# Mutating a nanobody against a phage head-tail adaptor

The starting design is a 113-residue nanobody (VHH) with no confidently predicted position on its target, a putative SPP1-family phage head-tail adaptor from Eubacteriales. Every structure and outcome here reflects a model's prediction of the interface, not a laboratory measurement.

Target sequence: MNPGILRHKINILTTTEGTNEAGDTILIPSVYKTVWASVSPVSGKDYLEAKKLQAELTYKFILRYTSGVTPDMQIEFKGRIFLIQDILNPLEINETIEIMAIERVIKNG

Starting design: QVQLQESGGGLVQPGGSLRLSCAASGTILKYTYMGWYRQAPGKERELVASIIVNDQTYYAESVEGRFTISRDNVKNTLYLQMNSLKPEDTAMYYCRDLFTDSWGQGTQVTVSS

Predicted complex (target, then binder):
């Protein structure tokens, strides 16, 4: 158990709809919640192999239990965007949730 | 569709300043997350600064205190004020809409004695 490791402030982002100047529907990010979390790379090879994920892009966020977080949301941490893959409630006792997410890759061109 | 166009790059001496602009269309900067990235020759593109929906800003350690990200919601334009420029700041600079993952074409900044 890692007491007091929820040291990082993260934003959990959701999407609302808006309209641009041309009248087109666009997707607008909004902050669903700002929470304290631990942030660490995923170390479980079985998870990475089963999901075909690259270890260097895959992170685990542990935060106090909160309802309403869904996989279509994203995480922002220090200007970095993470796409949620899985949300776990260990032992189904509503103490914490664990979010597995991949960092959005930066492409050259 | 989101379109981003950077400008304001150029050649400057060490210690000088530049302000980069990124004109946006197809998105509303007030409501989205934006960032400036740079790529030096032979290096990976890296985050320089970002600004999120409530105007929280984040900076790479190498530029903190020297660069300022901001936006003008009337002009729908993102800015990067770069002060105290160093030769290691030489790079192609790009703006990005972090939410849609849209990129501009880039503007070159060259800092040389």
């Amino acid at each position: 158990m890692n007491p007091g490791i929820l040291r990082h402030k993260i934003n959990i982002l959701t999407t609302t709809e808006g309209t641009n100047e041309a009248g087109d529907t666009i997707l607008i990010p909004s902050v669903y919640k700002t929470v304290w979390a631990s942030v660490s790379p995923v170390s479980g090879k079985d998870y990475l192999e089963a999901k075909k994920l690259q270890a260097e892009l895959t992170y685990k966020f542990i935060l106090r239990y909160t309802s309403g977080v869904t996989p279509d949301m994203q995480i922002e941490f220090k200007g970095r965007i993470f796409l949620i893959q899985d949300i776990l409630n260990p032992l189904e006792i509503n103490e914490t949730i664990e979010i597995m997410a991949i960092e959005r890759v930066i492409k050259n061109g | 569709q989101v379109q981003l166009q950077e400008s304001g790059g150029g050649l400057v001496q060490p210690g000088g300043s530049l302000r980069l602009s990124c004109a946006a269309s197809g998105t509303i900067l007030k409501y989205t997350y934006m960032g400036w990235y740079r790529q030096a020759p032979g290096k990976e593109r890296e985050l320089v600064a970002s600004i999120i929906v409530n105007d929280q800003t984040y900076y790479a350690e190498s530029v903190e205190g020297r660069f300022t990200i901001s936006r003008d919601n009337v002009k729908n334009t993102l800015y990067l004020q770069m002060n105290s420029l160093k030769p290691e700041d030489t790079a192609m600079y790009y703006c990005r809409d972090l939410f849609t993952d849209s990129w501009g074409q880039g503007t070159q900044v060259t800092v040389s004695s």

Numbering runs sequentially along each chain, without an antibody scheme. Mutated residues belong to the binder, and the residues they touch belong to the target. Each candidate is built from, and compared with, the best design so far.

## Ile52Val

Ile52, in CDR2, has no dependable contacts to begin with. The Ile52Val variant is predicted to bind more strongly than the start, and it is carried forward.

Val52 packs against target Glu76 and Gly79. Valine keeps isoleucine's branched shape with one carbon fewer, which may let the loop settle against this strand and turn.

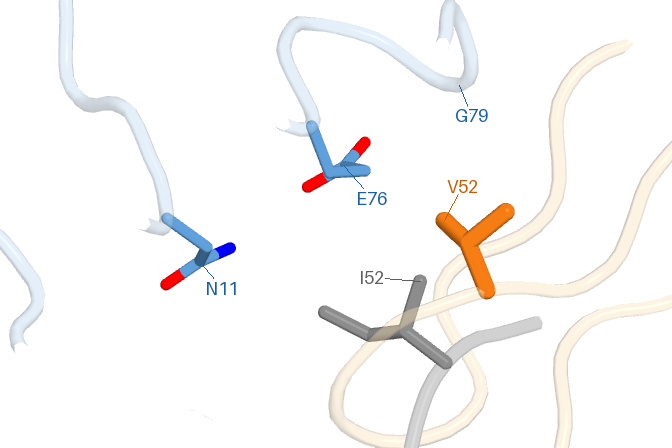
Ile52Val with target Asn11, Glu76 and Gly79; in close-ups the old side chain is gray, the new one orange and the target's residues blue. Throughout, dashed lines are the polar contacts of just the one model drawn; a bond that most other predictions lack is treated as absent in the text.

## Asp101Phe

Asp101, in CDR3, lies against target Arg104. Per the model, Asp101Phe probably enhances recognition by a large margin, and it is kept.

Phe101 touches Gln74 as well as Arg104, and binder Trp103 gains contact with target Lys107. An aromatic ring can cover the flat parts of arginine and glutamine, which may be worth more here than a negative charge. The gain comes despite binder Glu44 approaching the like-charged target Glu56.

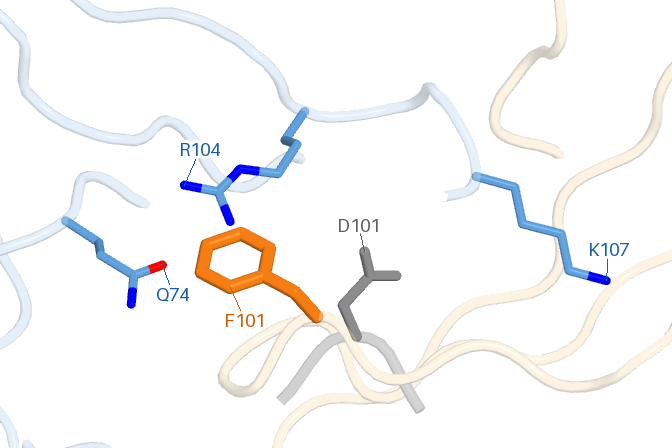
Asp101Phe with target Gln74, Arg104 and Lys107.

## Tyr31His/Phe101Leu

Tyr31, in CDR1, rests on target Ile28, and Phe101 on Gln74 and Arg104. Set against the best design so far, this variant is a far weaker predicted binder.

The model can no longer place it reliably. Histidine is smaller and more polar than tyrosine, and leucine lacks a flat ring, so either could be responsible.

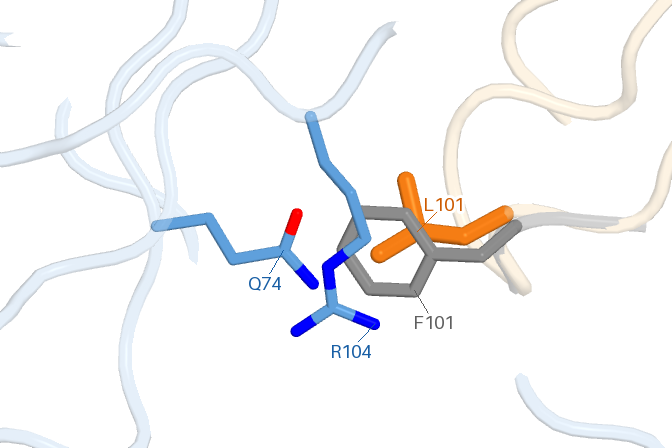
Phe101Leu, laid onto the earlier design's pose, with target Gln74 and Arg104.

## Thr32Trp/Val52Gln

Thr32, in CDR1, only grazes target Pro29, while Val52 meets Glu76 and Gly79. Computed binding for this pair is far weaker than for the best design so far.

No dependable pose emerges. Both replacements are larger and might crowd the interface, but their effects cannot be separated.

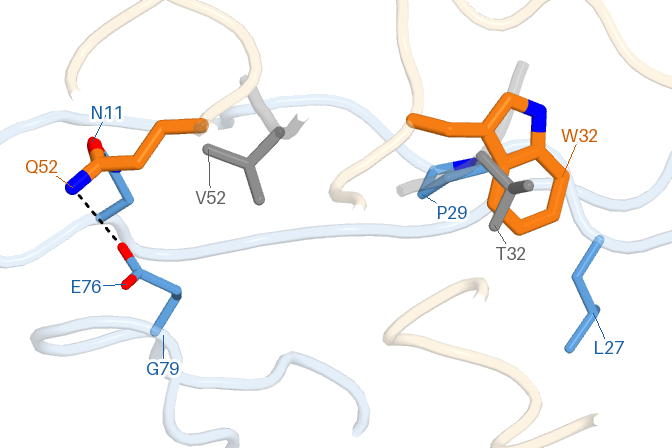
Thr32Trp/Val52Gln with target Asn11, Leu27, Pro29, Glu76 and Gly79.

## Val52Ala/Tyr58Phe

Both CDR2 residues touch target Gly79, with Val52 also reaching Glu76 and Tyr58 reaching Lys78. The model suggests that this pair greatly impairs recognition.

The binder's position becomes uncertain. Alanine may be too small to replace valine's packing, though the simultaneous loss of the tyrosine hydroxyl leaves the cause open.

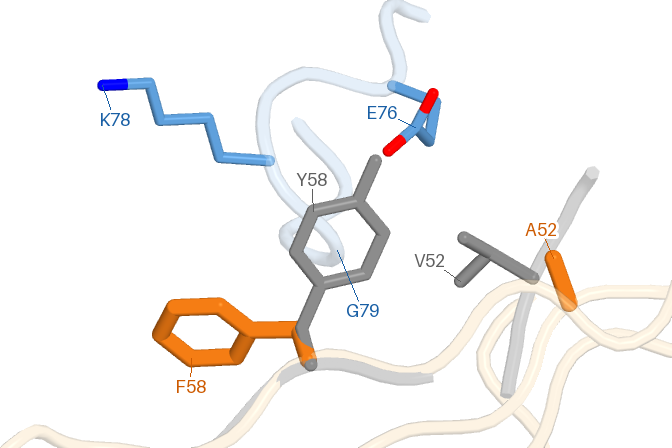
Val52Ala/Tyr58Phe, laid onto the earlier design's pose, with target Glu76, Lys78 and Gly79.

## Ser50Asp

Ser50, in CDR2, hydrogen-bonds to the backbone of target Gly79. The Ser50Asp variant is expected to be a much weaker binder than the best design so far.

It has no reliable placement. A hydroxyl can donate a hydrogen bond to a backbone carbonyl, whereas a charged aspartate cannot and is costly to bury, which plausibly explains the drop.

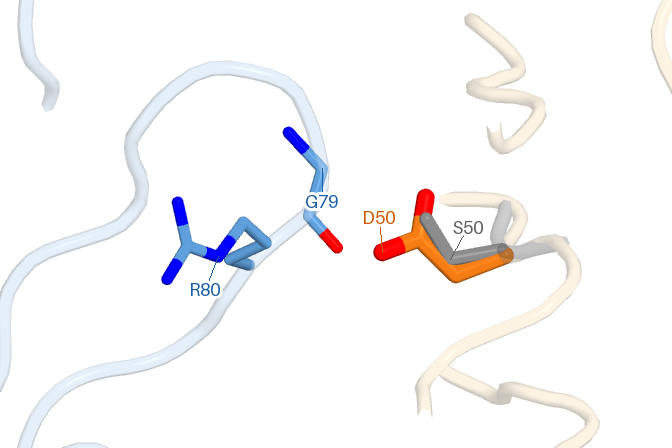
Ser50Asp, laid onto the earlier design's pose, with target Gly79 and Arg80.

## Tyr33Thr

Tyr33, in CDR1, lies on target Leu13 and Pro29. With threonine here, modelled binding is far weaker.

The prediction settles on no clear arrangement. Threonine is probably too short to cover the nonpolar surface that the ring spans.

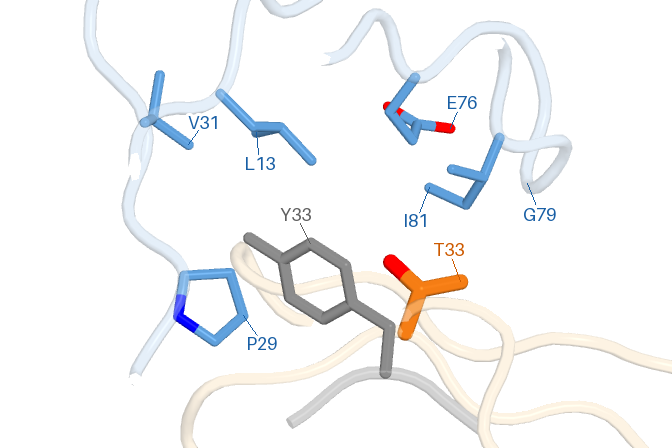
Tyr33Thr with target Leu13, Pro29, Val31, Glu76, Gly79 and Ile81.

## Phe99Leu

Phe99, in CDR3, nestles among target Leu13, Thr15, Ile28, Pro29 and Gln74, and its backbone hydrogen-bonds to Gln74. According to the model, Phe99Leu probably harms recognition severely.

The pose is no longer trustworthy. Leucine is also hydrophobic, so this site appears to need the ring's size and shape as well.

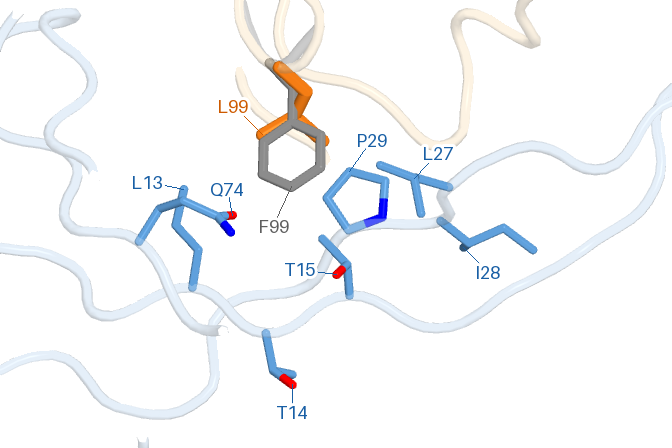
Phe99Leu with target Leu13, Thr15, Ile28, Pro29 and Gln74.

## Val52Pro

Val52 sits against target Glu76 and Gly79. Next to the best design so far, Val52Pro is a much weaker predicted binder.

Its placement is unresolved. Proline is close to valine in size, but it restricts the backbone and removes an amide hydrogen, which may distort CDR2.

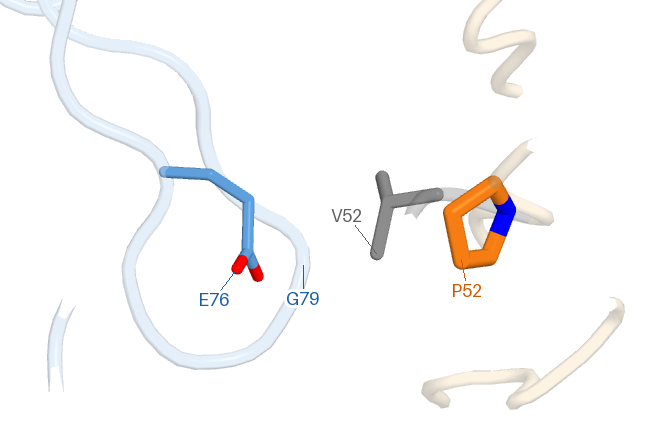
Val52Pro, laid onto the earlier design's pose, with target Glu76 and Gly79.

## Tyr58Asp/Phe99Met

Tyr58 leans on target Lys78 and Gly79, and Phe99 occupies the patch around Leu13 and Pro29. Predicted binding for this candidate falls far below that of the best design so far.

No reliable contacts can be read. Two rings disappear at once, and any attraction between aspartate and Lys78 apparently fails to compensate.

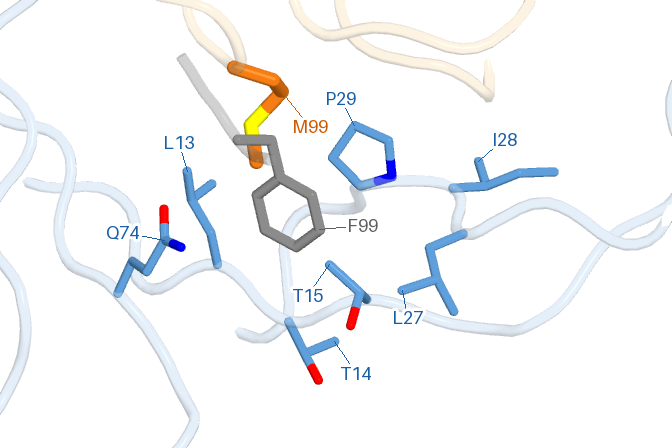
Phe99Met with target Leu13, Thr15, Ile28, Pro29 and Gln74.

## Tyr31Phe

Tyr31 contacts target Ile28, and this mutation removes only its hydroxyl. Per the model, Tyr31Phe probably impairs recognition greatly.

Confidence in the pose is lost. The contacts do not explain this, since phenylalanine should also pack well against isoleucine.

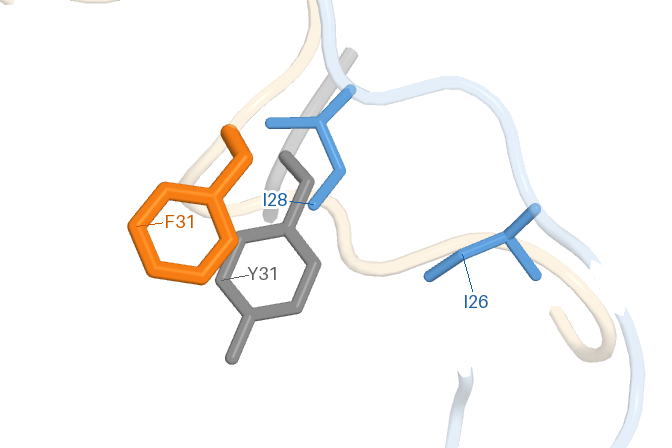
Tyr31Phe with target Ile26 and Ile28.

## Ser50Thr/Leu98Gln

Ser50 bonds to the backbone of target Gly79, and Leu98, in CDR3, presses against Ile81. This variant is a stronger predicted binder than the best design so far, and both mutations are carried forward.

Thr50 hydrogen-bonds to the Lys78 backbone and packs against Gly79, while Gln98 takes over bonding to the Gly79 backbone. Binder Thr32 now rests on Pro29, and binder Tyr33 adds Glu76 and Ile81. In exchange, binder Val52 leaves Glu76 and Gly79, and binder Val53 leaves Asn11. Giving the turn's backbone an additional polar partner may explain the gain, but neither mutation can be credited alone.

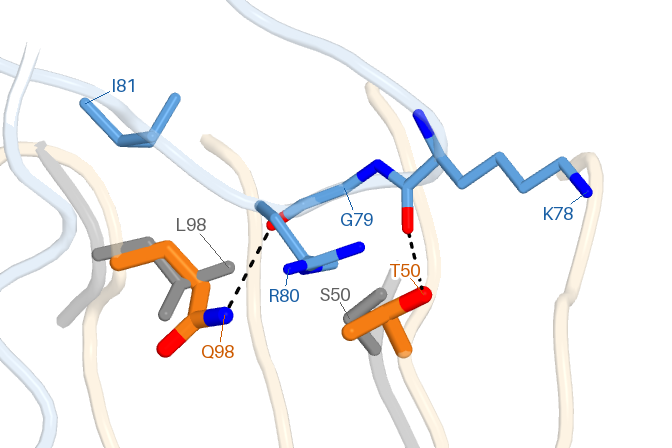
Ser50Thr/Leu98Gln with target Lys78, Gly79, Arg80 and Ile81.

## Phe99Trp

Phe99 still touches target Leu13, Thr15, Ile28, Pro29 and Gln74. Computed binding for Phe99Trp is far weaker than for the best design so far.

The model finds no convincing placement. Tryptophan's double ring may be too large, and the leucine result likewise suggests a site closely matched to phenylalanine.

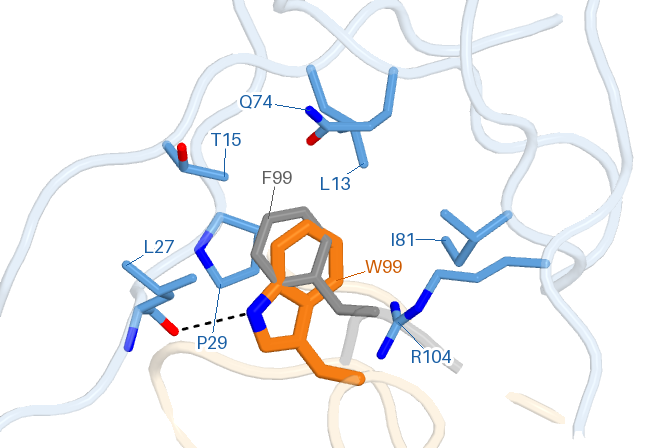
Phe99Trp with target Leu13, Thr15, Leu27, Pro29, Gln74, Ile81 and Arg104.

## Tyr58Phe

Tyr58 now touches only target Lys78. The model indicates that Tyr58Phe probably leaves recognition about the same, so tyrosine stays.

Phe58 keeps the Lys78 contact, suggesting that the hydroxyl is dispensable. This points toward Val52Ala as the trouble in the earlier Val52Ala/Tyr58Phe candidate, although that was built on a different design.

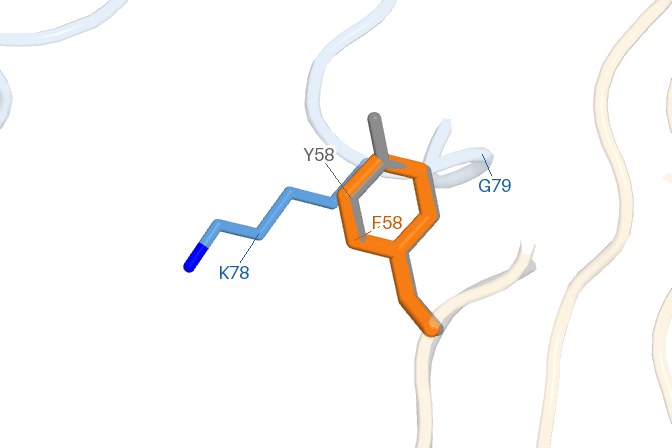
Tyr58Phe with target Lys78 and Gly79.

## Thr50Leu

Thr50 hydrogen-bonds to the backbone of target Lys78 and lies against Gly79. Set against the best design so far, Thr50Leu is expected to bind much more weakly.

The pose becomes uncertain. Leucine adds bulk and cannot make the side-chain hydrogen bond, and together with the aspartate result this suggests a need for a small hydroxyl-bearing residue.

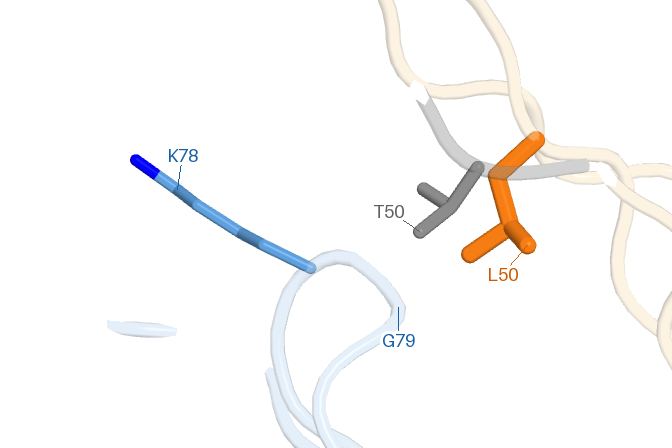
Thr50Leu with target Lys78 and Gly79.

## Tyr58Ile/Gln98His

Tyr58 rests on target Lys78, and Gln98 bonds to the Gly79 backbone. This candidate's modelled binding is far weaker than that of the best design so far.

It cannot be positioned with confidence. Isoleucine lacks a flat face for the lysine chain, and histidine may miss glutamine's hydrogen-bond geometry; either or both could matter.

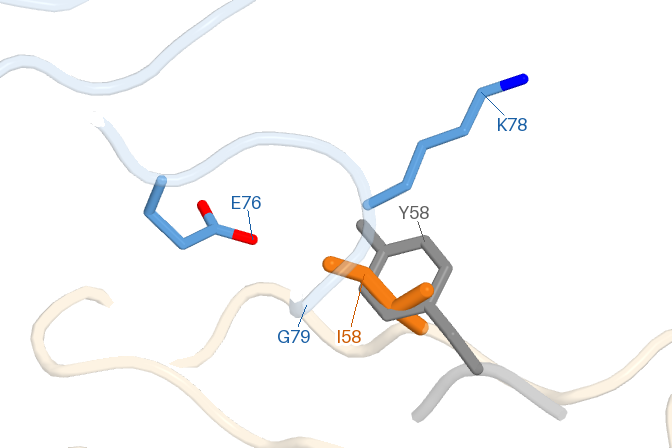
Tyr58Ile with target Glu76, Lys78 and Gly79.

## Tyr33Pro

Tyr33 now spans target Leu13, Pro29, Glu76 and Ile81. Per the model, Tyr33Pro probably weakens recognition sharply.

No dependable interface remains. Like threonine, proline probably cannot cover this surface, and it may also strain the CDR1 backbone.

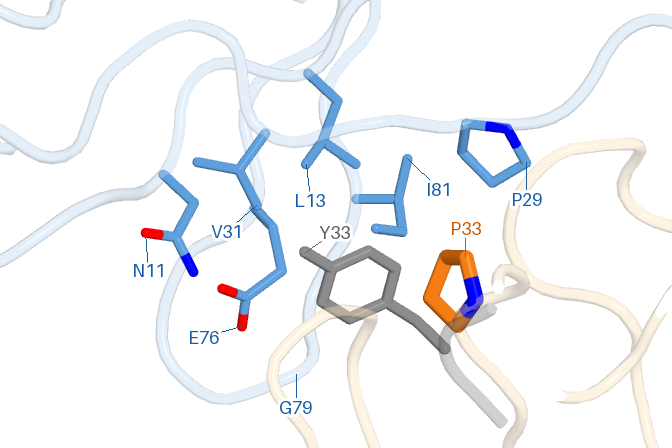
Tyr33Pro with target Leu13, Pro29, Glu76, Gly79 and Ile81.

## Tyr31Phe/Phe99Trp

Tyr31 touches target Ile28, which Phe99 also contacts along with Leu13, Thr15, Pro29 and Gln74. The double variant is a far weaker predicted binder than the best design so far.

Here the model does give a pose, with Phe31 still on Ile28. Trp99 keeps Thr15, Pro29 and Gln74, hydrogen-bonds to the Leu27 backbone, and bonds to Arg104 through its own backbone, but it loses Leu13 and Ile28. Binder Thr32 also leaves Pro29, and binder Phe101 leaves Ile81. The new hydrogen bonds apparently do not repay the lost packing, and each mutation has already fared poorly alone.

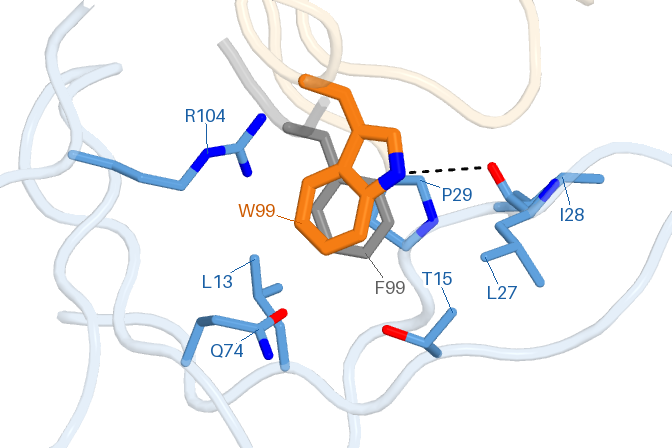
Phe99Trp with target Leu13, Thr15, Leu27, Ile28, Pro29, Gln74 and Arg104.

## Thr50Tyr/Tyr58Arg

Thr50 and Tyr58 both engage target Lys78, and Thr50 also touches Gly79. Predicted binding for this pair is far weaker than for the best design so far.

Its position is unresolved. Tyrosine may overfill position 50, and arginine brings positive charge near Lys78, but neither effect is isolated.

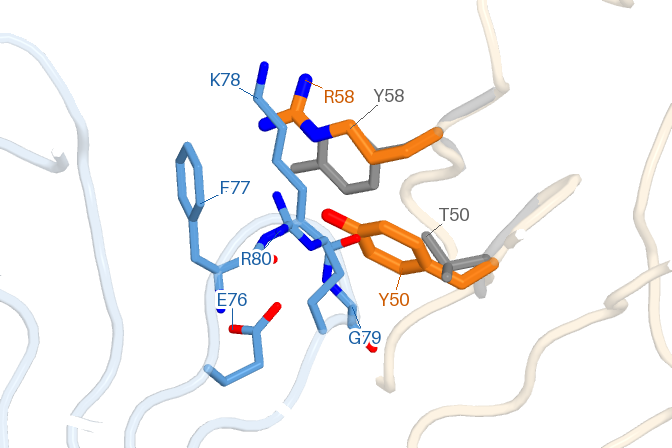
Thr50Tyr/Tyr58Arg, laid onto the earlier design's pose, with target Glu76, Phe77, Lys78, Gly79 and Arg80.

## The resulting design

The best design overall carries Ser50Thr/Ile52Val/Leu98Gln/Asp101Phe. It has a confidently modelled interface and is predicted to bind far better than the start.

Its sequence: QVQLQESGGGLVQPGGSLRLSCAASGTILKYTYMGWYRQAPGKERELVATIVVNDQTYYAESVEGRFTISRDNVKNTLYLQMNSLKPEDTAMYYCRDQFTFSWGQGTQVTVSS

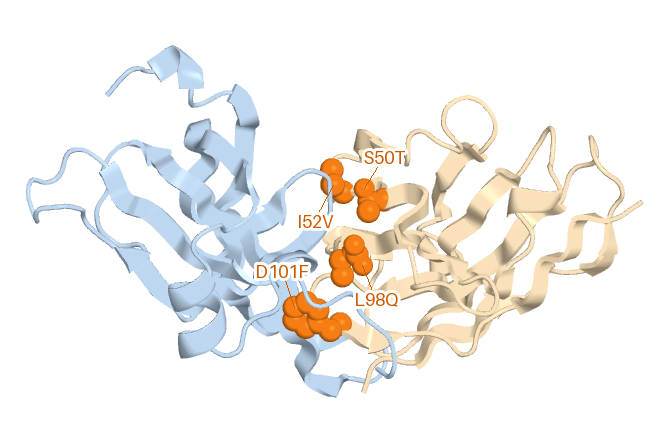
The whole final complex, with the target pale blue, the binder pale orange and the side chains that differ from the start as orange spheres.

## What this target wants from a binder

The predictions favor aromatic rings over the target's largely nonpolar strand surface. Binder Phe99 fits among Leu13, Thr15, Ile28, Pro29 and Gln74, while binder Tyr33 spans Leu13, Pro29, Glu76 and Ile81. Binder Phe101, from the largest single-step gain, ends up against Ile81, Leu83 and Arg104. Binder Tyr31, on target Ile28, is best left as tyrosine, for reasons the contacts do not reveal.

At the target's Lys78–Gly79 turn, the predictions favor neutral hydrogen-bonding partners for the backbone: a small hydroxyl at binder position 50 and glutamine at 98, with threonine and glutamine arriving only as a pair. Tyrosine and phenylalanine serve about equally at 58, against Lys78. Valine is the preferred residue tried at 52, although its early contacts do not persist.

Other binder contacts go untested by single mutations: Ile28 with target Asn20 and Ile26, Thr32 with Pro29, framework Tyr37 and Leu47 with Val105 and Arg80 respectively, and Arg96 with the Arg104 backbone.

The predictions argue against charge or bulk at binder position 50, proline at 33 or 52, shrinking the side chain at 33, and either a smaller or a larger replacement for Phe99.